The target is the damage-inducible protein DinB from Pseudomonadota, or possibly one domain of it.

Target sequence: MIKQLIGYKAWANRELFDCLLALPTDIASEPRHTIIRLLNHVHVVDQIFRAHLSATQHGHRALNTLATPSLNELWAAVQEMDQWYLGYTSGLTDEQLQQRLDFVFVDGTAGNLSRAEMLLHVVNHGTYHRGAVGELLHQCSSAPPRDVLTRYF

Starting minibinder sequence: MSEEERAEEFAREFASLIRKAKNDDEAEAIIGKAKDALNQYPGLSDEDKKKVIDNIRDDFFFNF

In silico complex, binder last:
Amino acid sequence: MIKQLIGYKAWANRELFDCLLALPTDIASEPRHTIIRLLNHVHVVDQIFRAHLSATQHGHRALNTLATPSLNELWAAVQEMDQWYLGYTSGLTDEQLQQRLDFVFVDGTAGNLSRAEMLLHVVNHGTYHRGAVGELLHQCSSAPPRDVLTRYF
Amino acid sequence: MSEEERAEEFAREFASLIRKAKNDDEAEAIIGKAKDALNQYPGLSDEDKKKVIDNIRDDFFFNF
């Protein structure tokens, strides 16, 4: 099930970024800026959990960055990230999915989660924030894509 | 300290305050205080001041 959910993450991100890249460049700048900030936050969390899952360092001291990427830069980074999660999860056995990992949250507290729990969080966190992006798209007089898990299946 | 490093330090200080806000009114009050403090910090450009305010606001609204 977790491998399917990572596929859903990649599909939902592509649907959303295709919609965002199709928006006229002269629309209201504040909803557009907020959308980019929010999706960048999702990407930062994805980077943090990639580091924990792969036992590497991420360098983030907060869940947001001071700088705001362009939409094209962000989509390229998100697409690469989604490919990483697809590759990572495809190589896992059920035993590896249930293995618990120790890590440190950005706020310094100790974390202990299974790979499955961490991957589920990554999917769920992205889904939560894509819902907020949908509302921001309505403020731009645009319809968000139909981000529904049962449509992916 | 570079202008970027000062902006990051400022953002972190107010981020710790705004995370304790219990509602939007408290968060907006803290953002107002941050704007007032930035006006007393002549070493930051208007662009960097906006980045700091955006970052502080995101720490309330995008903190999970």

All structures here are computed, so every effect on binding is a prediction rather than a measurement.

Could D54Y boost the binder's affinity for the target? No, predicted binding stays about level. The edit swaps an acid for an aromatic ring in helix 3, but neither version has a reliable placement on DinB, so there are no contacts to compare. The starting design remains the baseline, the best design so far.

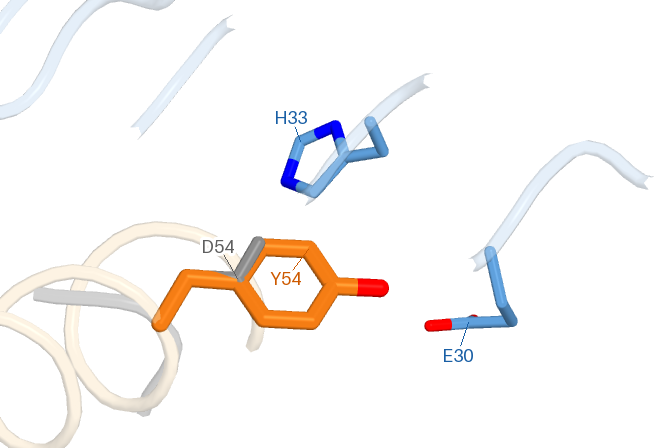
D54Y is shown with target E30 and H33, with the old side chain in gray, the new one in orange and target residues in blue. Throughout, dashed lines are the polar contacts of just the one model drawn; a bond that most other predictions lack is treated as absent in the text.

Is the mutant with E8K, D58E and F64I a stronger or weaker binder than the baseline? Neither: it is predicted to be about on par. With these edits in helix 1, helix 3 and the C-terminal tail, respectively, the binding mode is still uncertain. None is kept.

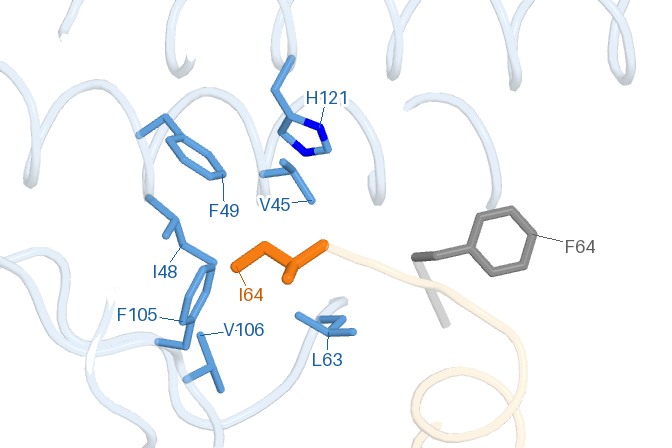
F64I is shown with target V45, F49, L63 and F105.

Do E8K, K51R and D59Q together make a weaker or stronger partner for the target? Weaker, according to the prediction, so they are dropped. They make helices 1 and 3 more positive, but without a credible docked structure, contacts cannot explain the loss.

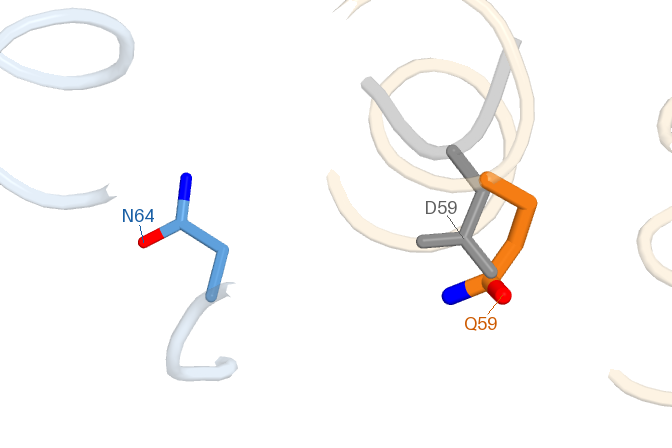
D59Q is shown with target N64.

Is a colleague right that the E4Y mutant binds more poorly than the baseline? No, computed binding is comparable. A tyrosine in place of glutamate near the start of helix 1 leaves the binder's placement unresolved, and the baseline stands.

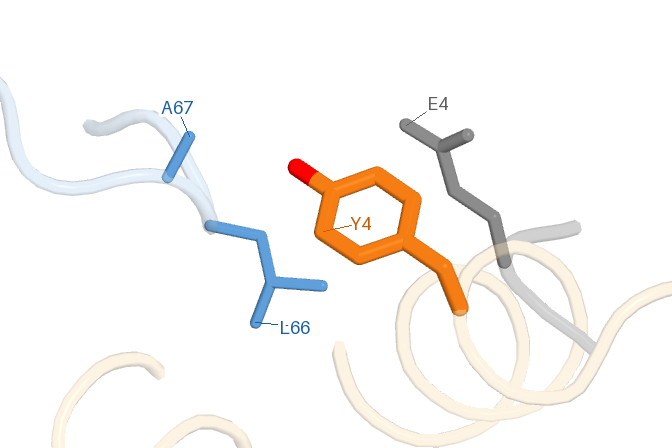
E4Y is shown with target L66 and A67.

Is the binder improved by N55M? It appears so: predicted binding strengthens. The binder now takes a defined position, with M55 of its helix 3 resting against target loop residues N64, T65 and L66. A flexible, nonpolar side chain probably suits that leucine better than asparagine's short polar amide does. This mutant becomes the baseline.

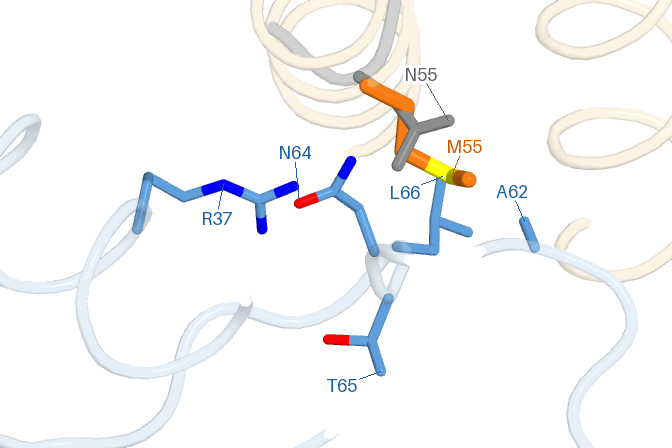
N55M is shown with target N64, T65 and L66.

Could D58T raise the binder's affinity? No, it is predicted to reduce binding sharply, and is discarded. In helix 3, D58 forms a salt bridge with target R37 and lies against target R37 and N64. With threonine, the binder no longer docks convincingly, perhaps because a neutral side chain cannot pair with the arginine's charge.

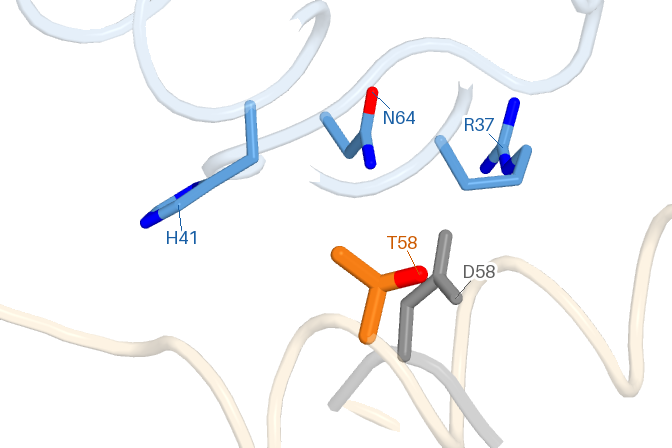
D58T is shown with target R37, H41 and N64.

Is the D59E mutant a stronger or weaker binder than the baseline? Much stronger, by prediction, and it is carried forward. In helix 3, D59 only grazes target N64. Glutamate packs against target A62 and L63, and hydrogen-bonds to the L63 and N64 backbone and the N64 side chain. The charge is unchanged, so extra reach is the likely cause.

Elsewhere, binder N63 gains backbone hydrogen bonds to target H41 and H125 and settles against target Y128. Binder A7 and D58 stop packing against target L66 and R37, respectively, and binder D54 loses its hydrogen bond to target H33.

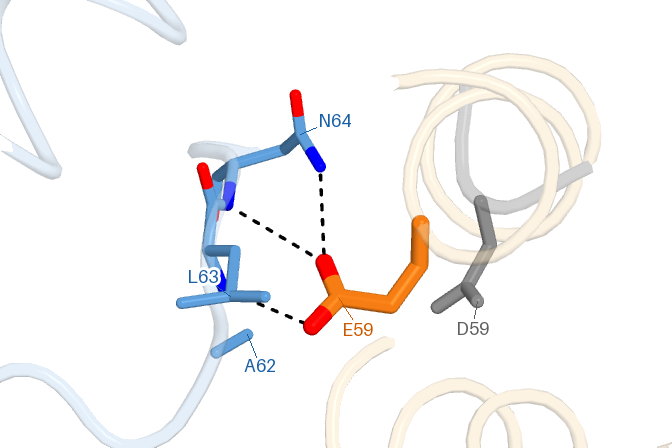
D59E is shown with target A62, L63 and N64.

Is the A11L mutant a weaker or stronger partner for the target? Far weaker in the model, so alanine stays. In helix 1, A11 just brushes target L66. Leucine makes fuller contact there, but binder M55 loses its packing against target T65. The added bulk may crowd an existing fit.

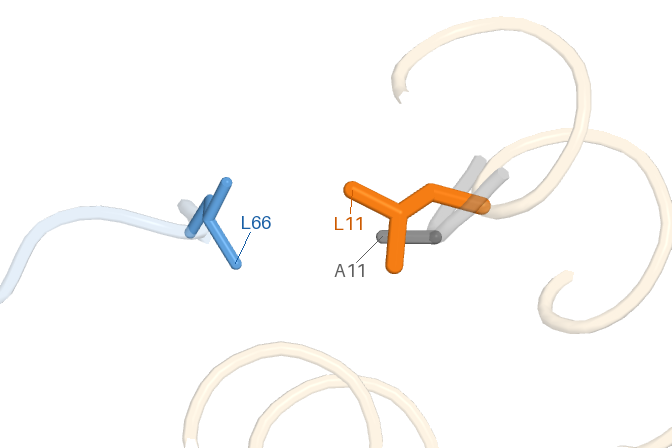
A11L is shown with target L66.

Is it true, as a colleague thinks, that R12L with N63P weakens binding? No, predicted binding is far stronger, and both edits join the baseline. In helix 1, R12 lies against target R61, bringing like charges together, while leucine keeps the contact without the repulsion. In the tail, proline gives up asparagine's hydrogen bond to target Y128 but still packs against that ring, and its backbone still bonds to target H41, H125 and H129.

Binder K50 also gains a salt bridge with target E30, and binder D54 regains its bond to target H33. Charge relief and a stiffer tail may both help, but their shares cannot be separated.

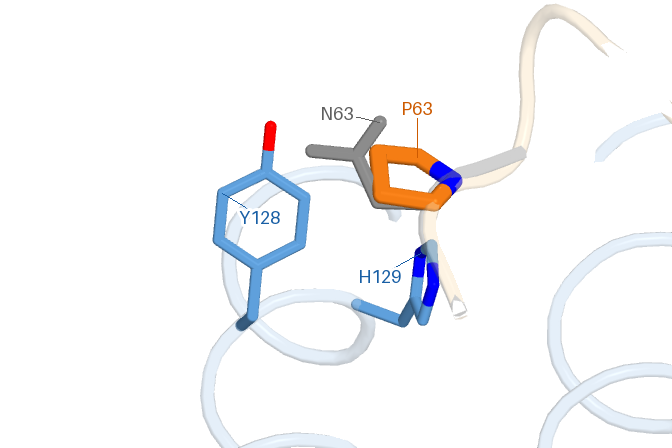
N63P is shown with target Y128 and H129.

Is the binder improved by A15V, K51A and F64L together? Yes, computed binding improves, and all three are kept. Position 15 in helix 1 skims target A62 before and after. In helix 3, alanine nestles against target L66, which lysine hardly reached. At the tail's tip, leucine keeps phenylalanine's contacts with target V45, L63 and F105 but loses F49.

Binder R19 gains a hydrogen bond to the target R61 backbone and contact with target D107, and the binder's F62 backbone bonds to target H41. Binder E59 loses its bond to the target N64 backbone. The overall fit may be better, though no single edit can be credited.

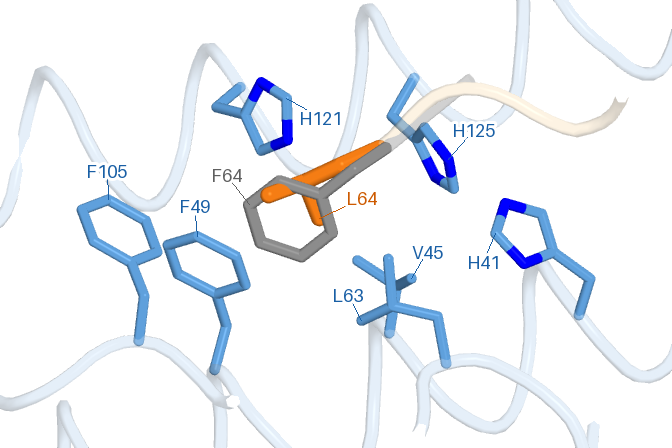
F64L is shown with target V45, F49, L63 and F105.

Could F62E boost affinity for the target? No, a large drop is predicted, so phenylalanine stays. This tail residue packs against target R37, L38 and H41. Glutamate retains the L38 and H41 packing but loses R37 and the backbone hydrogen bond to H41, while binder D58 loses its packing against target N64. Despite the nearby arginine, the site seems to prefer a nonpolar ring to an acid.

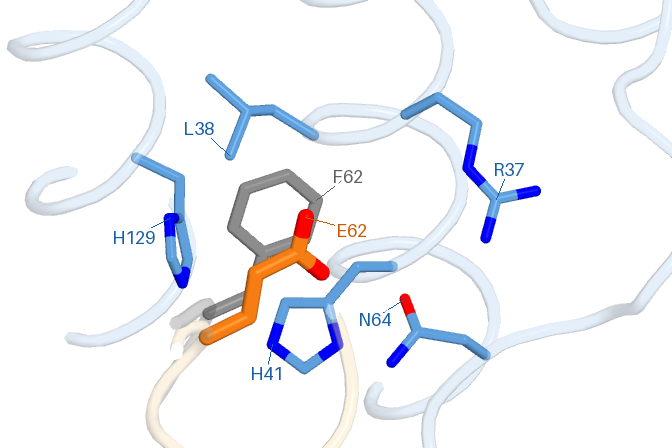
F62E is shown with target R37, L38 and H41.

Is the R19M mutant a stronger or weaker binder than the baseline? It is expected to be about equal, and is not adopted. In helix 1, methionine keeps arginine's contact with target D107 but loses target V106 and the hydrogen bond to the target R61 backbone. Those interactions apparently add little.

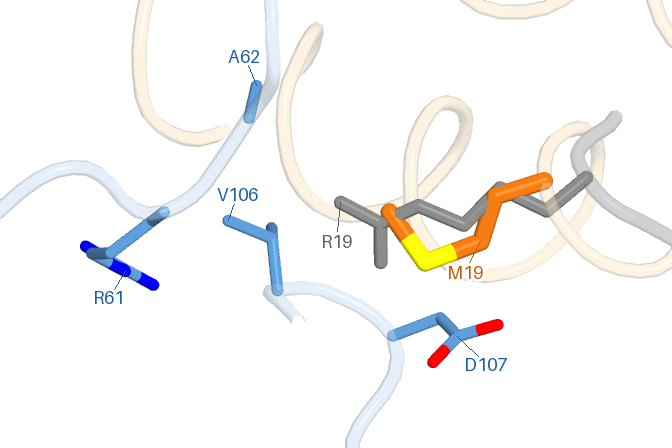
R19M is shown with target R61, V106 and D107.

Does E9R make a weaker or stronger partner for the target? Apparently neither, as modelled, so the baseline holds. In helix 1, E9 forms a salt bridge with target R61, whereas arginine finds no lasting contact. The bridge may be worth little because water competes for both charges.

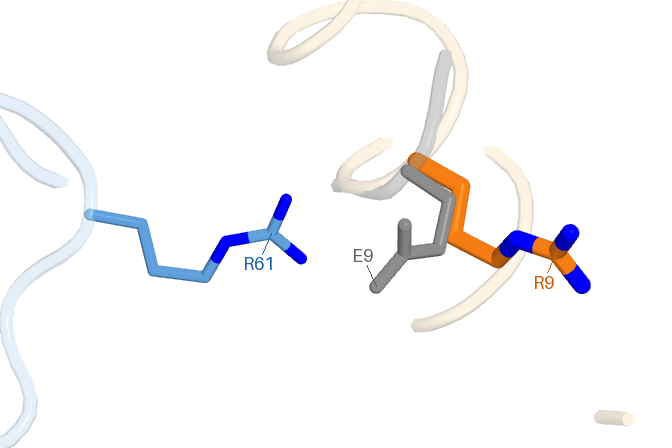
E9R is shown with target R61.

Would a colleague be right to expect poorer binding from E9M with R19E? No, predicted binding is comparable, and neither edit is kept. Binder M9 only brushes target R61, without the salt bridge. Binder E19 retains just the contact with target D107, while binder E59 recovers its bond to the target N64 backbone. Again, these helix 1 positions look tolerant.

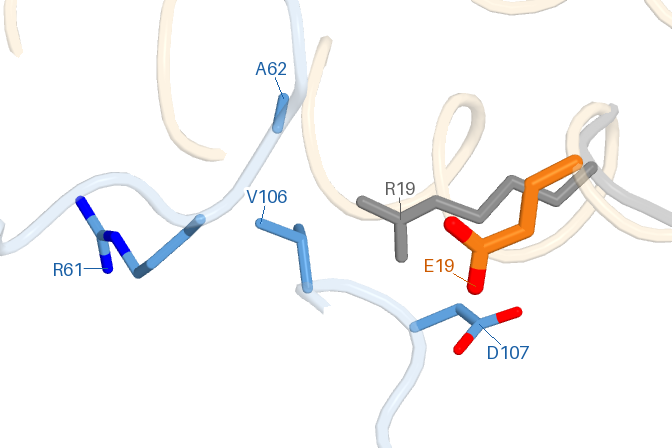
R19E is shown with target R61, V106 and D107.

Is the binder improved by D58M? It appears not: computed binding worsens greatly, and aspartate stays. Methionine trades the salt bridge with target R37 and packing against target N64 for contact with target H41. Binder D54 shifts from target H33 to R37 and N64, and binder V15 packs against target A62. Meanwhile, binder E59 loses its packing against target A62 and its hydrogen bond to target N64. As with D58T, losing the acid here seems costly, even though another acid takes over the salt bridge.

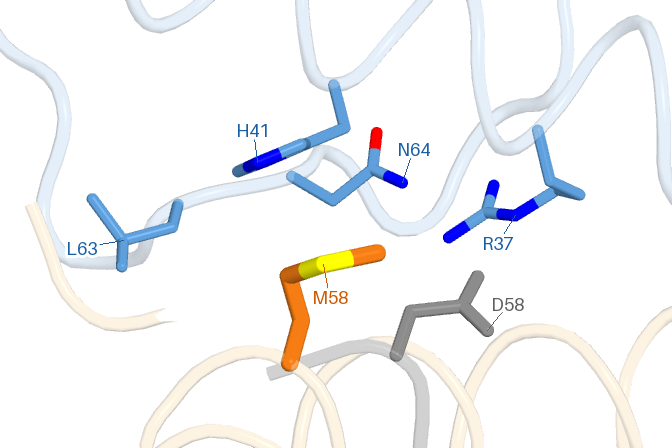
D58M is shown with target R37, H41 and N64.

Is the mutant with A51I, M55A and D58M stronger or weaker than the baseline? It is predicted to bind far more weakly, and is set aside. In the baseline, binder A51 and M55 cover target L66, and binder D58 pairs with target R37. The mutant has no dependable binding geometry. D58M alone is very damaging, so the effects of the other two edits are unclear.

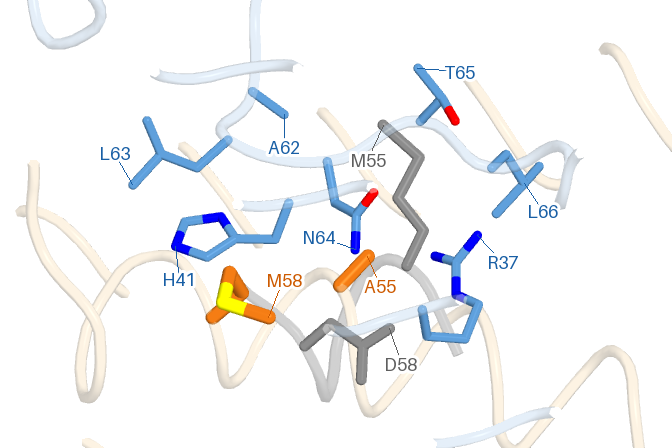
D58M and M55A are shown with target R37, N64, T65 and L66.

The best design overall carries R12L, A15V, K51A, N55M, D59E, N63P and F64L. It has a confidently modelled interface and is predicted to bind far better than the start.

Final sequence: MSEEERAEEFALEFVSLIRKAKNDDEAEAIIGKAKDALNQYPGLSDEDKKAVIDMIRDEFFFPL

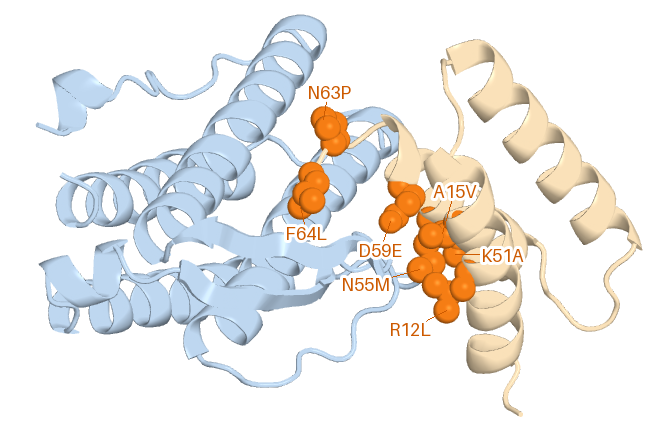
The final complex is shown with the target in pale blue, the binder in pale orange and the side chains that differ from the start as orange spheres.

The predictions favor a binder that holds DinB mainly through helix 3 and the tail. In helix 3, they favor methionine at 55 against target T65 and L66, with binder A51 and V52 also covering that leucine. They favor aspartate at 58 to pair with target R37, and the longer glutamate at 59 to hydrogen-bond with target L63 and N64.

In the tail, the favored design has an aromatic F62 against target R37, L38 and H41, a P63 whose backbone meets target H41, H125 and H129, and a nonpolar L64 against target V45, L63 and F105. In helix 1, it places an uncharged L12 beside target R61. Support for the choices at binder positions 12, 15, 51, 63 and 64 comes only from combined edits, while positions 9 and 19 tolerate even charge reversal.

The predictions argue against a bulky residue at binder position 11, removing the acid at 58, putting an acid at 62 and, less certainly, keeping a positive charge at 12.